A minibinder against a gene transfer agent family protein

A phenylalanine on one helix marks the site considered here, on a gene transfer agent family protein from Hyphomicrobiales. Leucines, alanines and valines continue the nonpolar surface, and the site also takes in strands and a loop that carry acidic side chains. All structures described are models, and every change in binding is a computed estimate that no experiment has checked.

Target sequence: MSRTARAEISCWDGEHTFQLRIGELRLLQEKCDAGPQHIFTRLGDGTWRLDDIRETLRLGLIGAGLEQQTALDLIKRHVDTVPLLENVEAARAVILAVLVGVEDEKLGKSAPAKETDLPHSPGESSASPASTAPGS

Starting binder sequence: MSEEKKEYIEREFEKAVERAKKLPSPGQAFASVFIAFSKAFKEANGRLPTFEDIKNQLKSLLDFIKKLAKQ

Predicted starting complex, target first:
């Protein structure tokens, strides 16, 4: 719905945007052998695996629009060169944005332009295309 | 959690919200405020917040982000 749910983090030596979309989330689940809620939990209780940090950030960069090689380059430059603990909180923020779906009401004029074709706040909630699949 | 720890965390959350009003996008504001909350929580409690610990703060954070995006 709204691209304002992207996590833009002041990290490393600048500002970087992360957004795990569904495709990246599926890959992340495979790489980590855990779903995003579980990854969030592991990042918080100290039982994380390397990929909980590294792949979250790498795939987040890709989902936000970076090419795979560019994302890998940033990871090699900024994650692989420092203690892993320095990137735990950034990874947690990226996952949290996905878990809660941080987005404005899209009514906002400063929100990145996106589709409003759909439900406005008065929303015809019945417009959810509950797939009218002709079932059966 | 003790009342003093709650007050400390809440003050740090509010400070982060004030700083985030100057940030250029809601996504940046969200990440900035959450990371500040997480650090304050860790300082007060000696551990990172769980999702349950965050739930109470999420409502305020998301409300703030919605207001910011409308401007």
């Amino acid at each position: 719905m709204s691209r304002t749910a992207r996590a833009e983090i002041s990290c490393w030596d600048g500002e970087h945007t992360f957004q795990l979309r569904i495709g990246e989330l599926r890959l992340l689940q495979e790489k980590c052998d855990a779903g995003p809620q579980h990854i969030f939990t592991r990042l918080g209780d100290g039982t994380w695996r390397l990929d909980d940090i590294r792949e979250t950030l790498r795939l987040g960069l890709i989902g936000a629009g970076l090419e795979q090689q560019t994302a890998l380059d940033l990871i090699k430059r900024h994650v692989d060169t420092v203690p892993l603990l320095e990137n735990v909180e950034a990874a947690r923020a990226v996952i949290l944005a996905v878990l809660v779906g941080v987005e404005d009401e899209k009514l906002g004029k400063s929100a990145p332009a996106k589709e409003t074709d759909l439900p406005h706040s008065p929303g015809e909630s019945s417009a959810s295309p509950a797939s009218t699949a002709p079932g059966s | 959690m003790s009342e003093e720890k709650k007050e400390y965390i809440e003050r740090e959350f509010e400070k982060a919200v004030e700083r985030a009003k100057k940030l250029p996008s809601p996504g940046q504001a969200f990440a900035s405020v959450f990371i500040a909350f997480s650090k304050a929580f860790k300082e007060a409690n000696g551990r990172l917040p769980t999702f349950e610990d965050i739930k109470n703060q999420l409502k305020s954070l998301l409300d703030f982000i919605k207001k910011l995006a409308k401007q």

The binder's second helix sets Phe30 and Phe34 on the nonpolar surface, where its third helix also rests. Each variant is compared with the template, the best design up to that point. All substitutions are in the binder.

The first variant combines F51N, A69L and Q71F. Phe51 lies against target Phe40, Leu96 and Leu99, Ala69 grazes target Asp104, and Gln71 has no regular partner. Predicted binding is much weaker, with no reliable placement of the binder. Loss of the aromatic ring is a likely cause, though it is not tested alone.

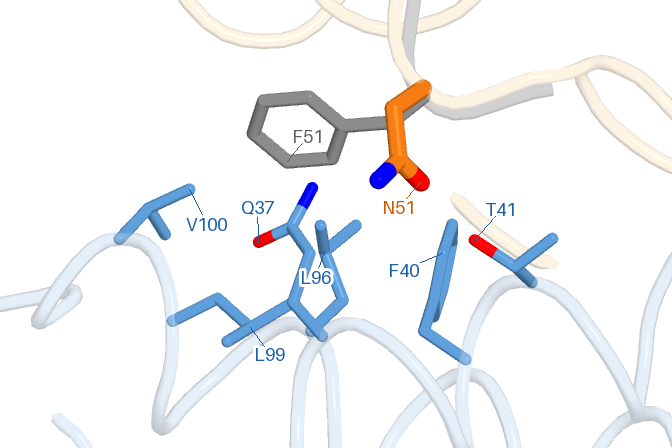
F51N overlaid on the template's pose, with the old side chain gray, the new one orange, and target residues including Phe40, Leu96 and Leu99 blue. Each close-up shows one of several predicted models, with close polar atoms joined by dashes; only those that persist from model to model count as bonds in the text.

F34Y adds a hydroxyl to a ring that touches target Phe40, Arg92, Ala93 and Leu96. Predicted binding is essentially unchanged, and the template keeps phenylalanine. The tyrosine forms a hydrogen bond to Arg92 but leaves Phe40, so gain and loss may cancel.

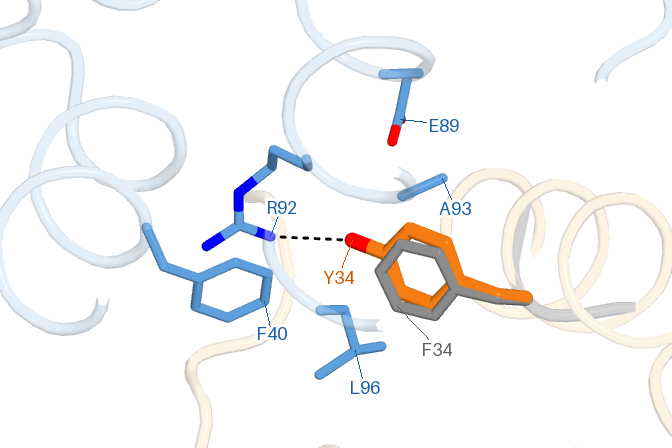
F34Y among target Phe40, Arg92, Ala93 and Leu96.

F30R, P49W and Q71D come together. Phe30 covers target Leu96, Ala97, Val100 and Val102, the Pro49 backbone hydrogen-bonds to target Arg92, and Gln71 is free. The result is far weaker predicted binding and an uncertain pose. A charge on so nonpolar a patch is probably costly, and tryptophan may also disturb the binder's loop.

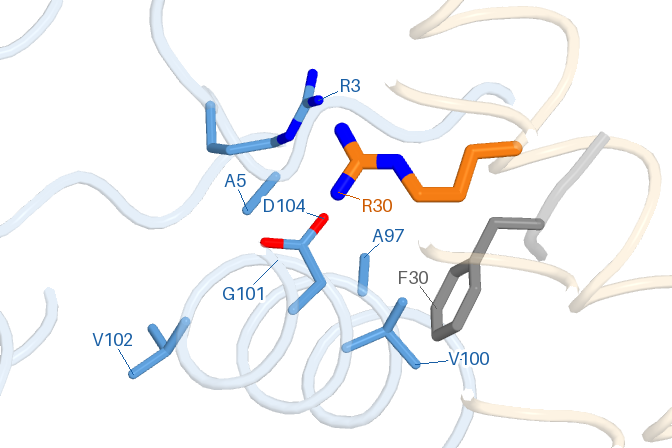
F30R near target Ala97, Val100 and Val102.

In the variant carrying L58Y, K66A and Q71I, the original leucine rests on target Val100, the lysine brushes target Glu103, and the glutamine has no partner. Binding is predicted to be weaker. The binder shifts, Tyr58 and Ala66 hold no lasting contact, and Ile71 only skims target His120 and Ser121. The lost contact with Val100 may contribute.

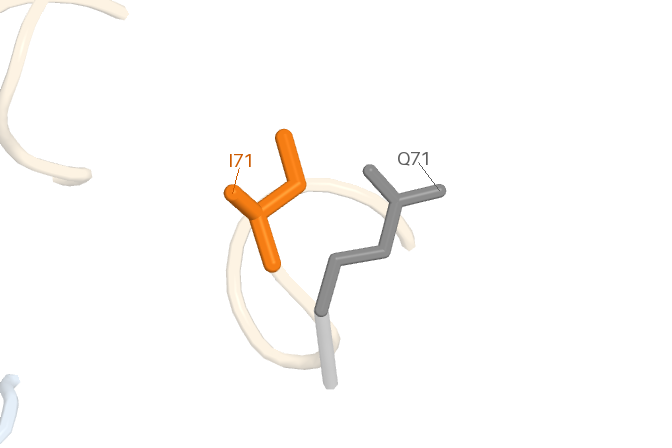
Q71I, with the template overlaid on the new pose and no target residue close enough to draw.

L58K alters only that leucine on target Val100. Predicted binding is again weaker. Lys58 finds no stable partner, and new contacts of binder Phe30 with target Ala7 and binder Ile65 with Val100 do not compensate. Since neither tyrosine nor lysine keeps the contact, this position seems to suit a compact aliphatic group.

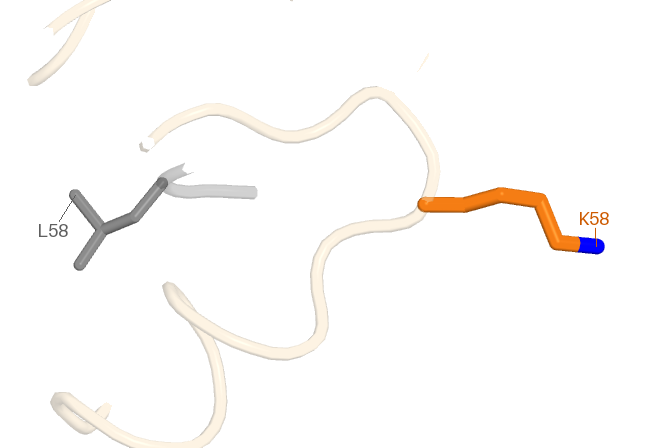
L58K, with the template overlaid on the new pose and no target residue within drawing range.

Q28K replaces a second-helix glutamine that leans on target Glu8 and hydrogen-bonds to target Glu15. Predicted binding is stronger, and the variant becomes the template. Lysine lies along both glutamates and forms a salt bridge with Glu15, suggesting that positive charge complements these acidic strands.

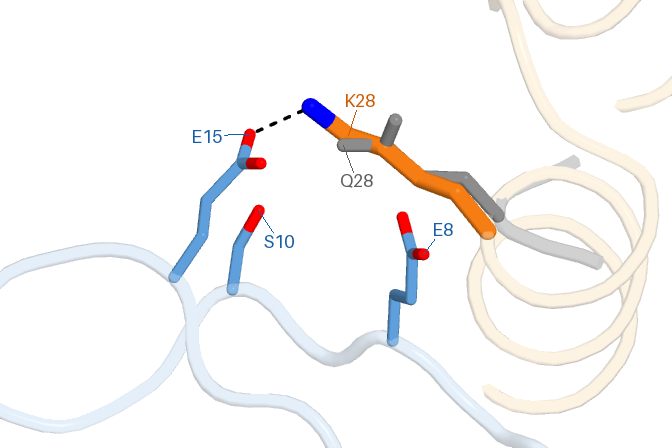
Q28K beside target Glu8, Ser10 and Glu15.

G27T adds a side chain next door, where glycine shares a backbone-to-backbone hydrogen bond with target Glu8. This gives stronger predicted binding, and Thr27 joins Lys28 in the template. Threonine preserves the bond while reaching target Arg6, Ala7 and Asp104, apparently filling space that glycine leaves empty.

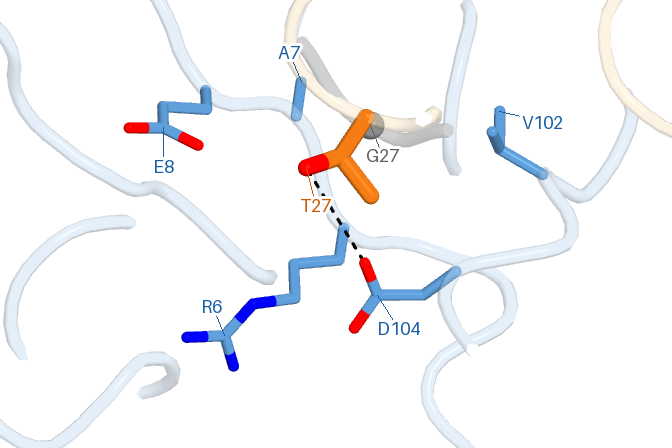
G27T with target Arg6, Ala7, Glu8 and Asp104.

T27K exchanges that threonine, with its backbone bond and three packing partners, for lysine. Predicted binding becomes much weaker. Lys27 makes a salt bridge with target Asp104 and touches Arg6 and Glu8, but the backbone bond disappears, as does a contact between binder Ala69 and target Glu103. The ion pair appears to be worth less than the close backbone fit.

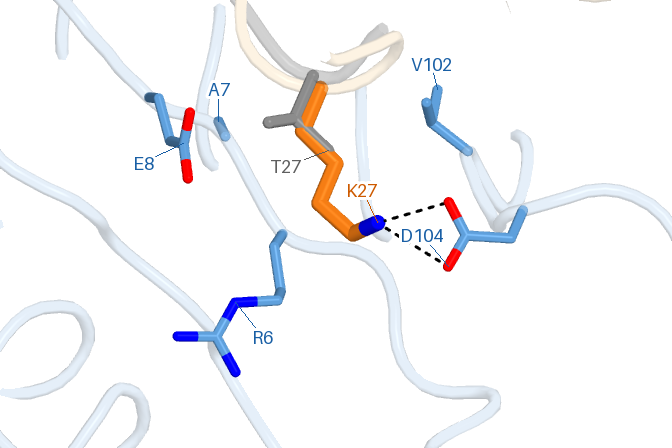
T27K with target Arg6, Glu8 and Asp104.

L48F enlarges a binder loop residue that sits against target Gly44, Glu89 and Arg92. The variant is predicted to bind more weakly. The ring keeps Gly44 and Glu89 but trades Arg92 for Val88, and binder Ser38 loses its hydrogen bond to Glu89. The extra bulk may unsettle its neighbors.

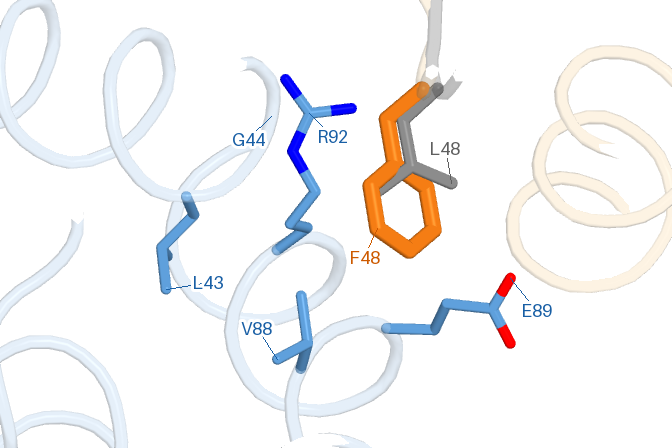
L48F among target Gly44, Val88, Glu89 and Arg92.

A31K, I35A and K39R all fall in the second helix. Ala31 lightly meets target Ala7, Glu8 and Ile9, Ile35 rests on target Ala93, and Lys39 just reaches target Glu89. Predicted binding is far weaker, and no dependable pose emerges. Lysine may not fit at position 31, while alanine at 35 would remove packing; the effects cannot be separated.

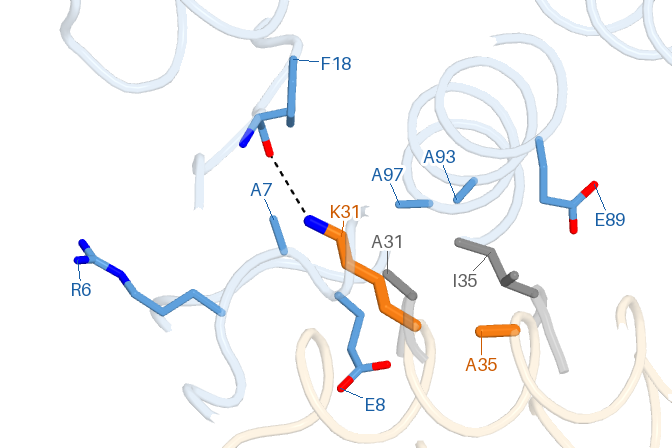
A31K and I35A near target Ala7, Glu8, Glu89 and Ala93.

A36R changes a second-helix residue with no consistent target contact. Predicted binding stays about level, and the substitution is not kept. The arginine also finds no partner, which may explain the indifference, although binder Phe51 loses touch with target Leu99.

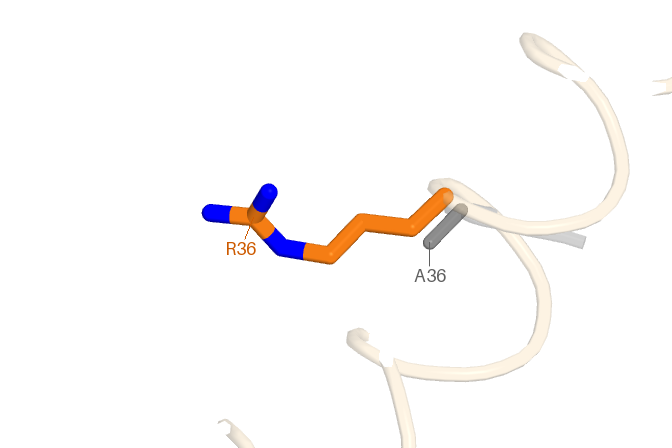
A36R, with no target residue near enough to show.

K28Y, I35W and I54Y put aromatic rings in place of the lysine paired with target Glu15 and the isoleucines on target Ala93 and Phe40, respectively. Much weaker predicted binding follows, without a trustworthy pose. Removal of the charge and crowding at either isoleucine site are all plausible causes.

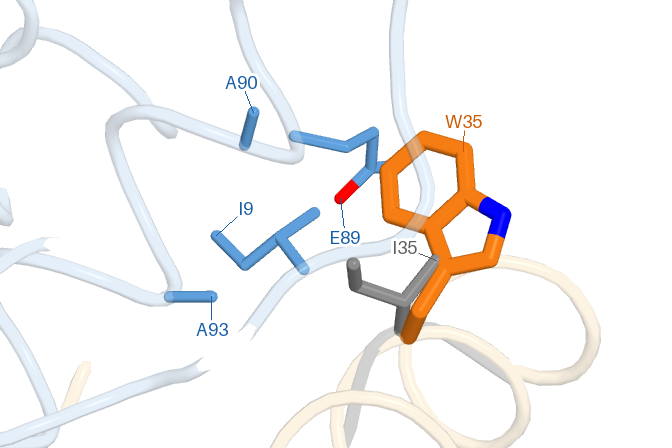
I35W overlaid on the template's pose, near target Ile9, Glu89, Ala90 and Ala93.

Another variant joins T27N, S38N and F51S. Thr27 bonds to the backbone of target Glu8, Ser38 hydrogen-bonds to target Glu89, and Phe51 spans target Phe40, Leu96, Leu99 and Val100. Predicted binding is much weaker, and the binder cannot be placed with confidence. As with F51N, a small polar group replaces the ring, which implicates position 51 without isolating it.

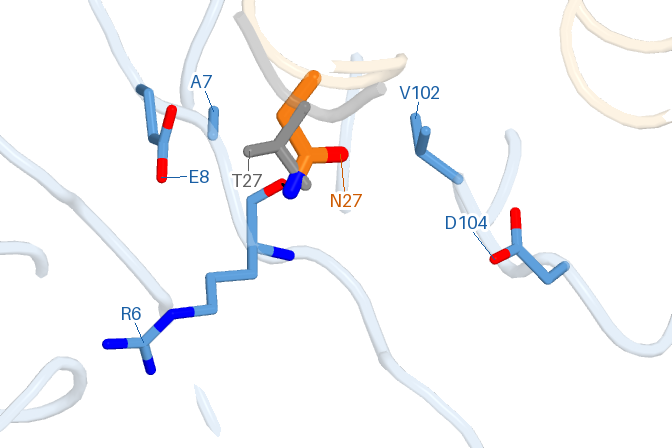
T27N beside target Arg6, Ala7, Glu8 and Asp104.

K28N, A31E and I35W alter the salt bridge to target Glu15, the light contact with target Ala7 to Ile9, and the packing against target Ala93. Binding is predicted to be far weaker, with the pose unresolved. Glutamate near target Glu8 could be repelled, particularly with the lysine gone, and tryptophan may be too large.

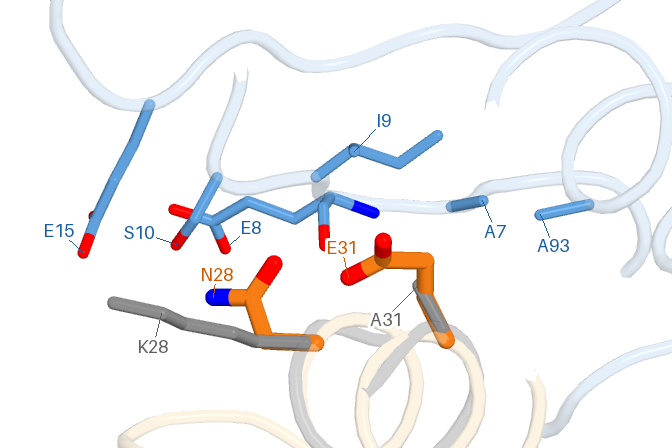
K28N and A31E overlaid on the template's pose, with target Ala7, Glu8, Ile9 and Glu15.

S25H, F34I and P49D replace a serine hydrogen-bonded to target Glu8, the ring lying among target Phe40, Arg92, Ala93 and Leu96, and the proline whose backbone bonds to Arg92. Here predicted binding is much weaker, and the model offers no firm arrangement. Isoleucine may fail to cover the ring's surface, though either loop substitution could also matter.

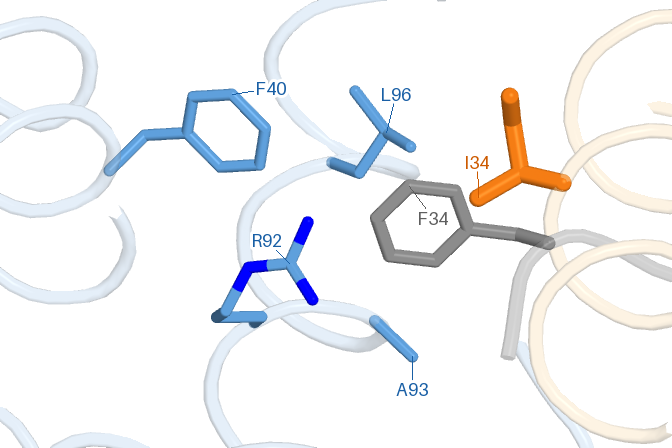
F34I among target Phe40, Arg92, Ala93 and Leu96.

P24G, K28R and Q57K change the lysine at target Glu8 and Glu15 along with two residues that lack regular contacts. Predicted binding is stronger, and all three enter the template. Arg28 retains the packing and the salt bridge, Gly24 grazes target Glu105, and Lys57 has no steady partner. Such similar contacts do not explain the gain, and no single substitution can be credited.

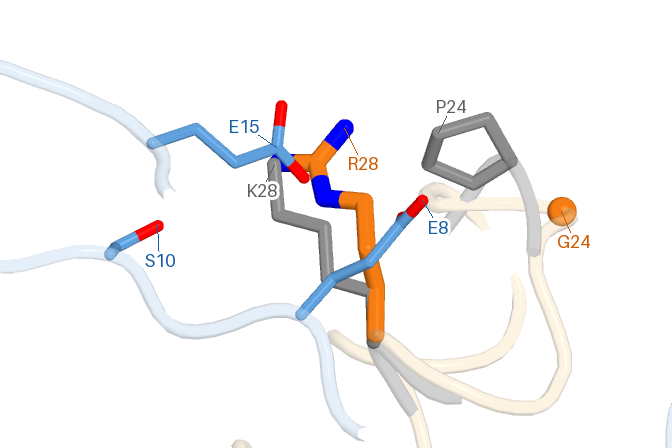
K28R and P24G, with target Glu8, Ser10 and Glu15.

This template is the best design overall. It differs from the start by P24G, G27T, Q28R and Q57K, its predicted binding is much stronger, and its interface is modeled with confidence.

Final binder sequence: MSEEKKEYIEREFEKAVERAKKLGSPTRAFASVFIAFSKAFKEANGRLPTFEDIKNKLKSLLDFIKKLAKQ

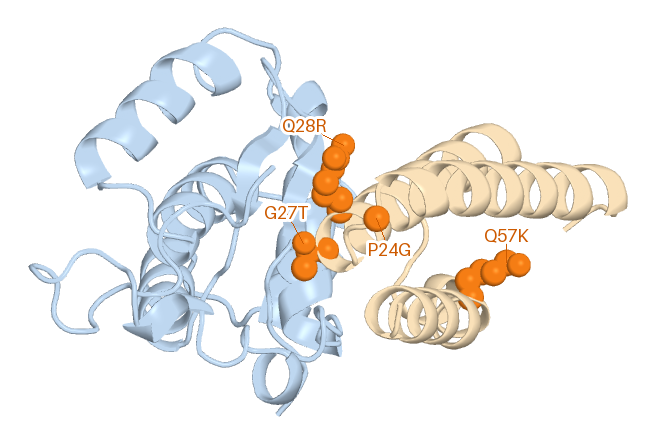
The final complex, with the target pale blue, the binder pale orange and side chains that differ from the start as orange spheres.

The predictions favor a binder that covers the target's nonpolar surface, around Phe40, Leu96 and Val100, with aromatic rings at positions 30, 34 and 51; tyrosine serves about as well as phenylalanine at 34. Aliphatic binder residues surround them: Ile35 on target Ala93, Leu48 on Gly44 and Arg92, Ile54 on Phe40, and Leu58 and Leu62 on Val100. Binder Ser38 and the Pro49 backbone add hydrogen bonds to target Glu89 and Arg92, respectively.

The clearest predicted gains lie along the target's strands. Binder position 27 favors threonine, which adds packing while keeping the backbone bond to target Glu8, and position 28 favors lysine or arginine opposite target Glu15. The models argue directly against lysine at 27 or 58 and phenylalanine at 48. With less certainty, because the substitutions come in groups, they also disfavor replacing the three rings with polar or smaller side chains, placing a long charged residue at 31, and greatly changing the size of Ile35.